How an Antibody Fv Meets a ParB/Sulfiredoxin Domain

The target is a ParB/Sulfiredoxin domain-containing protein, and the sequence here may be only one domain of it. The binder is an antibody Fv, a heavy and a light variable domain. Every structure and every verdict on binding below is computed from a modelled interface; none is measured.

Target sequence: MRLEKIEVSKIKVGDRVRKDLGDIEGLARSIEDIGLLNPITVWRGGDGTYNLVAGERRLEACKRLGWEEIEAIVLEAGESEP

Starting design: VH: EVQLVESGGGLVQPGGSLRLSCAASGYTFTAYAMNWVRQAPGKGLEWVGWIRTRRGIPTYAADFKRRFTFSLDTSKSTAYLQMNSLRAEDTAVYYCAKNSQPRKYVSNRMDVWGQGTLVTVSS VL: DIQMTQSPSSLSASVGDRVTITCSASQDIFFILNWYQQKPGKAPKVLIYFTAFLQSGVPSRFSGSGSGTDFTLTISSLQPEDFATYYCQQTEYLPLTFGQGTKVEIK

The predicted pose of the binder on its target:
Amino acid sequence: MRLEKIEVSKIKVGDRVRKDLGDIEGLARSIEDIGLLNPITVWRGGDGTYNLVAGERRLEACKRLGWEEIEAIVLEAGESEP
Amino acid sequence: EVQLVESGGGLVQPGGSLRLSCAASGYTFTAYAMNWVRQAPGKGLEWVGWIRTRRGIPTYAADFKRRFTFSLDTSKSTAYLQMNSLRAEDTAVYYCAKNSQPRKYVSNRMDVWGQGTLVTVSS
Amino acid sequence: DIQMTQSPSSLSASVGDRVTITCSASQDIFFILNWYQQKPGKAPKVLIYFTAFLQSGVPSRFSGSGSGTDFTLTISSLQPEDFATYYCQQTEYLPLTFGQGTKVEIK
Repeated sequence: MRLEKIEVSKIKVGDRVRKDLGDIEGLARSIEDIGLLNPITVWRGGDGTYNLVAGERRLEACKRLGWEEIEAIVLEAGESEP
Repeated sequence: EVQLVESGGGLVQPGGSLRLSCAASGYTFTAYAMNWVRQAPGKGLEWVGWIRTRRGIPTYAADFKRRFTFSLDTSKSTAYLQMNSLRAEDTAVYYCAKNSQPRKYVSNRMDVWGQGTLVTVSS
Repeated sequence: DIQMTQSPSSLSASVGDRVTITCSASQDIFFILNWYQQKPGKAPKVLIYFTAFLQSGVPSRFSGSGSGTDFTLTISSLQPEDFATYYCQQTEYLPLTFGQGTKVEIK
């Protein structure tokens, strides 16, 4: 796995297990104040896209802040997923 | 060089109060959250909470919310921990610890710690 | 709250041994786990963040692995300066929580 900055527009969000994301505005304010504390986790896709594994709230908050890139733990094919 | 220096620890009676200080230097104080972590003698690490230093927004672990208060003096790059109604179980070394990244470079790891200040609550 | 359980509580090993410490989370924390080292009378210092990334200045004999709920810190060739207590920490969910610690003693 690698720690990379990836384009937000290339991240595919699958069906959510959790329907309620909670207070995204509060999370966005925290990110604006002190930054993104934890990376999101993605699988690298074969087509130059990424599939979200974890961090949907963080991704949504960063989208609302207008971020074009986000730091991610990028998993490669054949690695263990949580 | 990034440094954190705690002060204000000492001996206090049960029911008493004490204010700890954490003086920060070598970085932009308002860009990083400040954690408070304690360690009772012979015990492990316990997160007390953190304060977001840009807007002064605290978050406490539930056990401390009623008796402990975080505050800041940004002009002095200093965080404070006000402890009230102290009990024997509050005896511990108290550390401040800086979050590692402001933004874009994430981790909620505590990459710089102070030396700690001892609080002893005893008759 | 997420409970972090370390195993073993203590161990003794010789210089040059491979040492393995485990950490289990009470629920899925994905990869959001740090390892700290604390020497007697000193503040903790971060060794590893996000399961497997080495903090700058930390020797390459330290490594981390795992995902989900089960994580491992490995010291590939134990050195005398590695006598310390090691703590895992999750930061995926509030409150931030540490394991109970693993004390490593050099024989």

Residues are numbered sequentially along each chain. The site combines a charged helix end (target Glu32, Asp33, Ile34), a loop (Leu36 to Pro39), strand residues including Leu3, Lys5, Glu71 and Ile73, and Arg58 on another helix. In the starting model, the heavy chain covers the helix end and pairs with the loop through CDR-H3, while light-chain aromatics lie over the strands and the target's first residues. Each mutant below is compared with the working design, the best one so far.

The first mutant carries heavy R52S and R55T with light F30G and L96P. Our calculations indicate that this set favors complex formation with the target, so it becomes the working design. In CDR-H2, Arg52 hydrogen-bonds to target Ser30 and contacts Ile34, whereas Ser52 hydrogen-bonds to Asp33. Arg55 has a salt bridge to Asp33 but sits near the like-charged target Arg29; Thr55 keeps a hydrogen bond to Asp33 without that charge. Relief of this repulsion may help. In the light chain, Phe30 gives up its packing on Pro82 on becoming glycine, and residue 96 has no steady contact either way. The four effects cannot be separated.

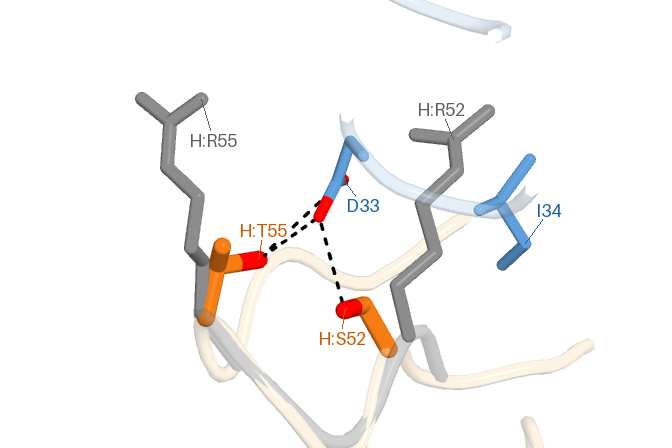
Heavy R52S and R55T near target Asp33 and Ile34, with the old side chains in gray, the new ones in orange, the target's residues in blue, and the old binder laid onto the new pose. These views use one predicted model apiece and draw its polar contacts as dashes; the text counts only contacts that most of the models share.

The next mutant combines heavy R54N and Y105H with light G30R and T91Y. The variant is annotated as strongly affinity-lowering, a computed label, and the working design stands. Before the change, Arg54 in CDR-H2 forms a salt bridge with target Asp33 and a hydrogen bond to the backbone of Glu32. Tyr105 in CDR-H3 packs against Lys5, light Gly30 hardly meets Pro82, and light Thr91 in CDR-L3 hydrogen-bonds to Asn38. The mutant has no reliable modelled placement, so its new contacts cannot be read. Asparagine lacks arginine's charge, which may contribute, but no single substitution can be blamed.

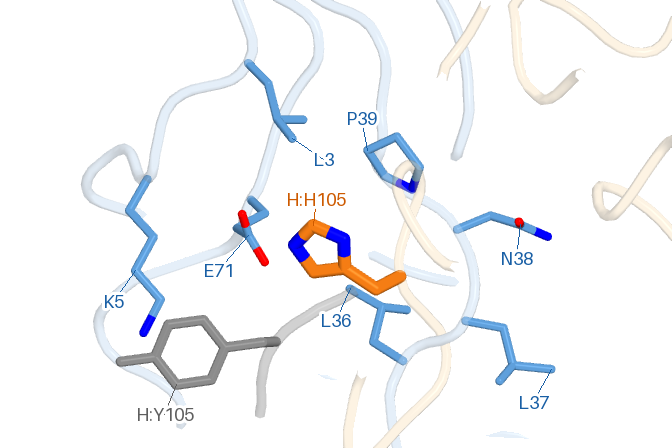
Heavy Y105H near target Leu3, Lys5, Leu36, Leu37, Asn38, Pro39 and Glu71, with the variant laid onto the earlier design's pose.

Now a single substitution in CDR-H1, heavy A33I. Annotation: probably a better binder, by prediction, and the change is kept. Ala33 only grazes target Ile34; Ile33 packs on both Ile34 and Leu37. The larger nonpolar side chain plausibly suits these two nonpolar neighbors. The gain comes even though the model loses two backbone hydrogen bonds between CDR-H3 and the loop, from Ser107 to Leu36 and from Asn108 to Leu37.

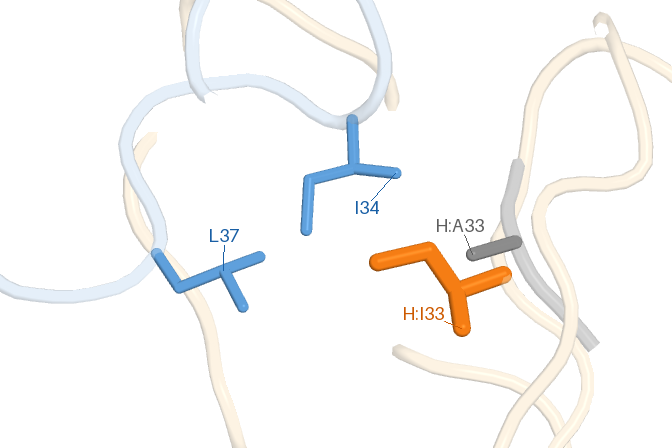
Heavy A33I beside target Ile34 and Leu37.

In CDR-H3, the next mutant is heavy K104Y. Our calculations indicate that it is neutral toward complex formation with the target, and the working design keeps Lys104. Lysine and tyrosine both pack on target Trp67, which may be why little changes. Neighboring Arg103 loses its contact with Ile34, without a visible penalty.

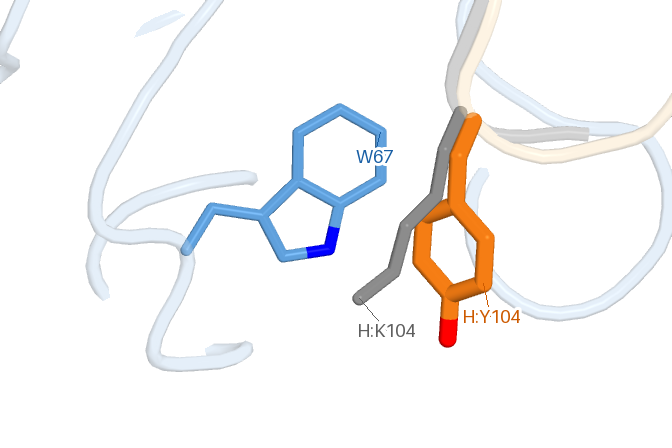
Heavy K104Y beside target Trp67.

Heavy R54L returns to CDR-H2, this time alone. The variant is annotated as affinity-lowering, again a prediction, and it is set aside. Arg54 holds Asp33 by a salt bridge and the backbone of Glu32 by a hydrogen bond; Leu54 makes only slight contact with Asp33. A nonpolar side chain cannot replace a positive charge facing an acidic residue, which is the likely reason.

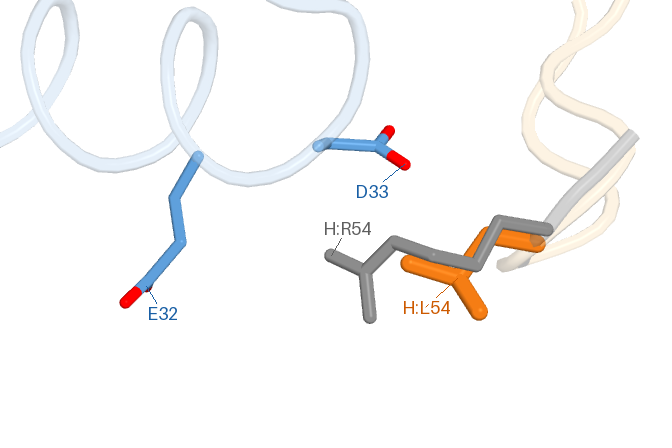
Heavy R54L beside target Glu32 and Asp33.

Two light-chain substitutions come together next: I32N in CDR-L1 and E92T in CDR-L3. Annotation: probably a much worse binder, as modelled, and neither is adopted. In the working design Ile32 packs on target Asn38 and Pro39, and Glu92 forms a salt bridge with Arg58. The model finds no dependable pose for the mutant. Threonine has no charge to offer Arg58, a possible factor, but the pair cannot be untangled.

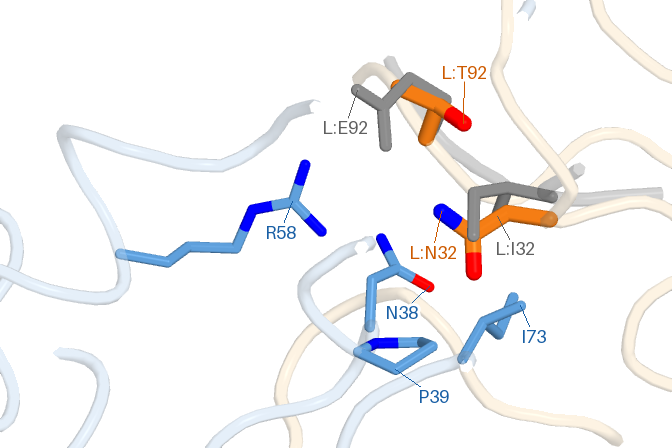
Light I32N and E92T near target Asn38, Pro39, Arg58 and Ile73, with the variant laid onto the earlier design's pose.

The following mutant pairs heavy I57T in CDR-H2 with light T91V in CDR-L3. Our calculations indicate that the pair favors complex formation with the target, and both enter the working design. Residue 57 barely meets Asp33 before or after. Thr91 bonds to Asn38 through both side chain and backbone; Val91 keeps only the backbone hydrogen bond. Elsewhere, heavy Asn108 regains its backbone pairing with Leu37 and packs on Asn38, while Arg103 loses Ile34. These contacts do not show which substitution helps, or why.

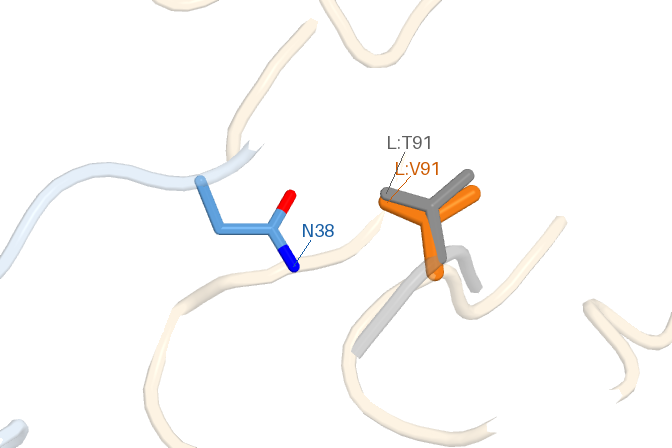
Light T91V beside target Asn38.

Light E92W tests CDR-L3 on its own. The variant is annotated as strongly affinity-lowering in the computed ranking, and Glu92 stays. The salt bridge to target Arg58 disappears, and Trp92 instead packs on Arg58 and Asn38. Heavy Ile33 and Val106 also lose their packing on Leu37, and Ser107 shifts its backbone pairing from Leu37 to Leu36. Swapping a small acid for a bulky neutral ring probably costs both charge and fit.

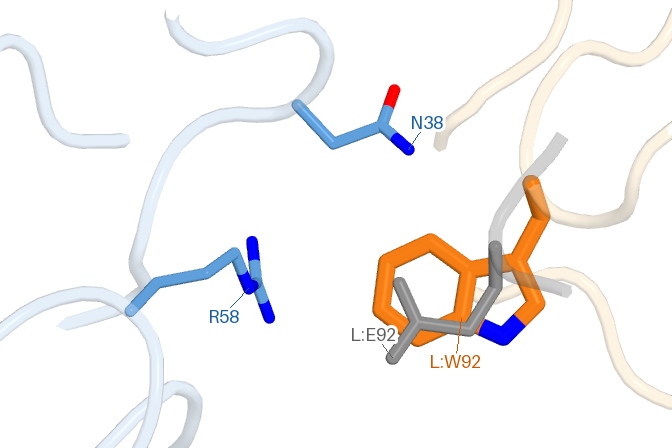
Light E92W beside target Asn38 and Arg58.

Heavy R54H and Y105M are made together. Annotation: probably a much worse binder, by prediction, and the working design is unchanged. His54 just brushes Asp33, with Arg54's salt bridge and hydrogen bond gone. Met105 gives up Tyr105's packing on Lys5 for faint contact with Leu36 and Glu71. Since R54L alone is also predicted to be worse, losing Arg54's interactions probably contributes; the share due to residue 105 is unknown.

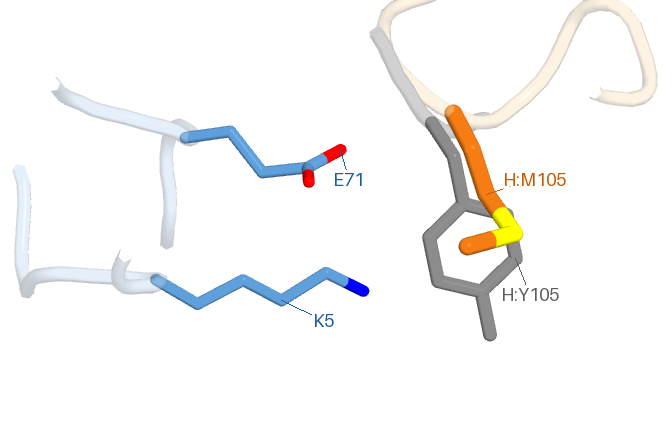
Heavy Y105M near target Lys5 and Glu71.

Light I32D puts an acid in CDR-L1. Our calculations indicate that it is neutral toward complex formation with the target, and Ile32 is retained. Ile32 packs on Asn38 and Pro39; Asp32 gives up Pro39 but packs on and hydrogen-bonds to Asn38. That polar exchange may offset the lost nonpolar contact. The model also loses the Glu92 salt bridge with Arg58 here at no clear cost, a warning against resting the whole case for Glu92 on that one contact.

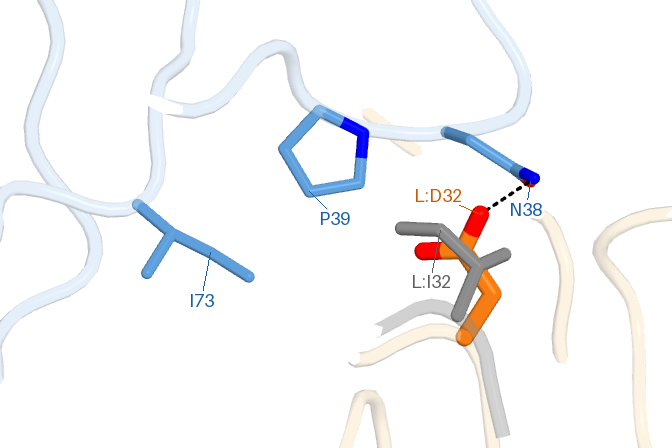
Light I32D near target Asn38, Pro39 and Ile73.

Light F53Y adds one hydroxyl in CDR-L2. The variant is annotated as affinity-lowering, a modelled result, and Phe53 stays. Phenylalanine packs on target Met1, Arg2 and Leu3. Tyrosine keeps Met1 and Leu3 and gains a hydrogen bond to the backbone of Leu3, but loses Arg2. The extra polarity may suit this largely nonpolar contact poorly, though the new hydrogen bond leaves that uncertain.

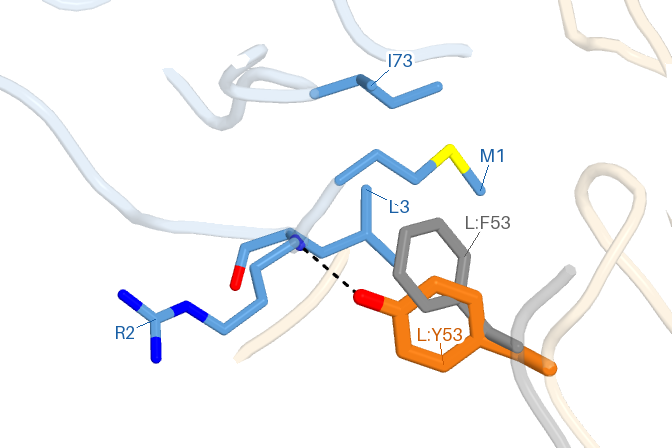
Light F53Y near target Met1, Arg2, Leu3 and Ile73.

Light I32L and T51G come next as a pair. Annotation: probably a neutral change, as computed, and neither is carried forward. Leu32 packs on Asn38 and Pro39 just as Ile32 does, as expected for nonpolar side chains of equal size. In CDR-L2, Thr51 hardly reaches Met1 and Gly51 has no steady contact, so little is lost there.

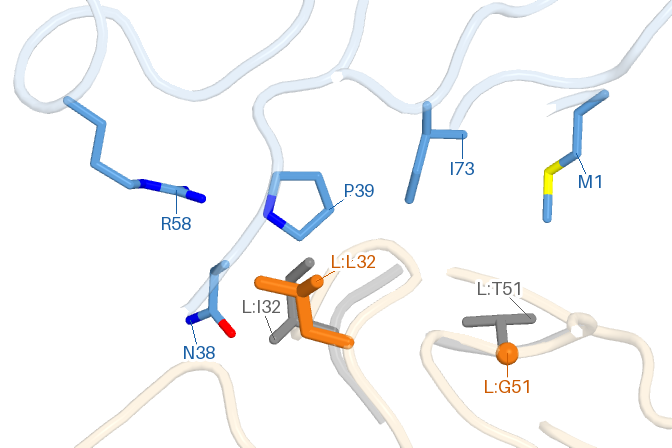
Light I32L and T51G near target Met1, Asn38, Pro39, Arg58 and Ile73.

A four-part mutant follows: heavy S52T and S107Y, light T51I and F53K. Our calculations indicate that it strongly disfavors complex formation with the target, and the working design stands. Beforehand, Ser52 hydrogen-bonds to Asp33, Ser107 pairs with Leu37 through backbones, Thr51 lightly meets Met1, and Phe53 packs on Met1, Arg2 and Leu3. The mutant's pose is too uncertain to interpret. Lysine at 53 would bring positive charge toward Arg2, a plausible problem, but the combination isolates nothing.

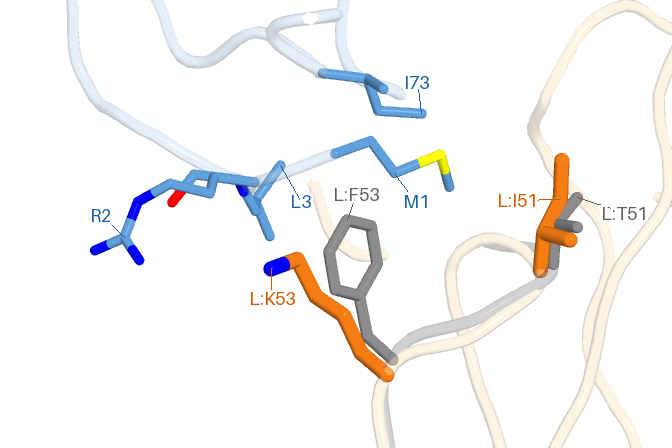
Light T51I and F53K near target Met1, Arg2, Leu3 and Ile73, with the variant laid onto the earlier design's pose.

Light F50Y is another single change in CDR-L2. The variant is annotated as affinity-preserving, by prediction, and Phe50 remains. Phe50 packs on Pro39; Tyr50 does too, while adding contact with Asn38 and a hydrogen bond to the backbone of Leu37. Both are aromatic, which may explain the tolerance, yet the added contacts bring no predicted gain.

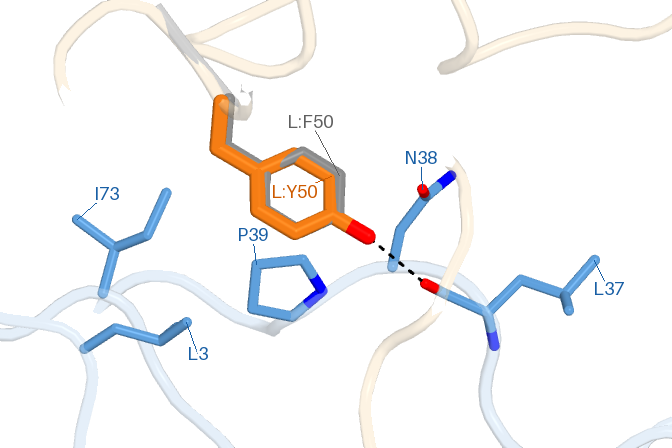
Light F50Y near target Leu3, Leu37, Asn38, Pro39 and Ile73.

Another mutant joins heavy I33Y and Y105I with light F31W and V91S. Annotation: probably a much worse binder, in the model's estimate, and none is kept. In the working design Ile33 packs on Ile34 and Leu37, Tyr105 on Lys5, and light Phe31 on Met1, Thr41, Ile73 and Leu75, while Val91 holds Asn38 through its backbone. No trustworthy pose emerges, so the contacts cannot say which change does the harm.

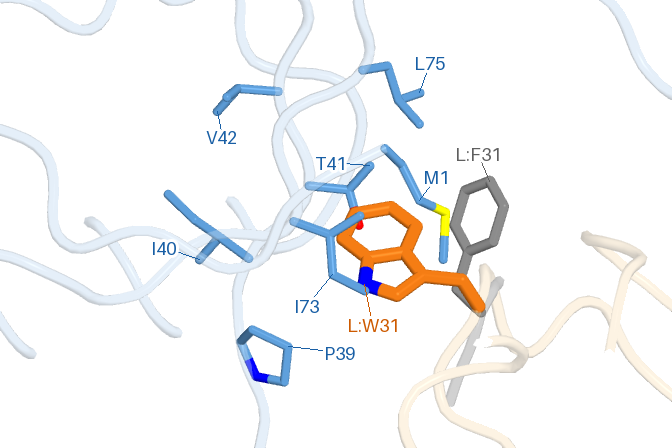
Light F31W near target Met1, Pro39, Ile40, Thr41, Val42, Ile73 and Leu75, with the variant laid onto the earlier design's pose.

The best design overall is therefore the one formed when heavy I57T and light T91V join heavy R52S, R55T and A33I and light F30G and L96P. It is predicted to be far better than the starting design.

Best design: VH: EVQLVESGGGLVQPGGSLRLSCAASGYTFTAYIMNWVRQAPGKGLEWVGWISTRTGTPTYAADFKRRFTFSLDTSKSTAYLQMNSLRAEDTAVYYCAKNSQPRKYVSNRMDVWGQGTLVTVSS VL: DIQMTQSPSSLSASVGDRVTITCSASQDIGFILNWYQQKPGKAPKVLIYFTAFLQSGVPSRFSGSGSGTDFTLTISSLQPEDFATYYCQQVEYLPPTFGQGTKVEIK

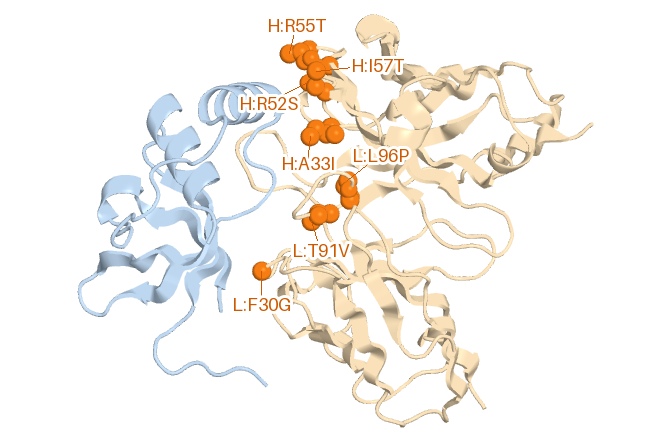
The whole complex, with the target in pale blue, the binder in pale orange, and the side chains that differ from the start as orange spheres.

What does this target want from a binder? At the acidic helix end, the predictions favor arginine at heavy 54; leucine alone is worse, and asparagine and histidine appear only in failing combinations. Small polar residues at heavy 52 and 55 can serve Asp33, though their benefit is never isolated. Heavy 33 favors isoleucine over alanine, against Ile34 and Leu37. In CDR-H3, Val106, Ser107 and Asn108 line the loop, partly through backbone hydrogen bonds, and are best left in place. Tyr105 is worth keeping too, although its replacements are never tested alone.

On the light chain, the predictions favor phenylalanine at 53 and glutamate at 92, where tryptophan is especially poor. Phe31 covers a nonpolar patch, but its one replacement comes in a group. Position 50 accepts phenylalanine or tyrosine, and position 32 tolerates isoleucine, aspartate and, alongside T51G, leucine. Valine at 91 is compatible with the backbone bond to Asn38. Avoid removing the charge at heavy 54, putting bulk at light 92, or adding polarity at light 53, and be wary of changing several contact residues at once, because a failure then teaches little about any of them.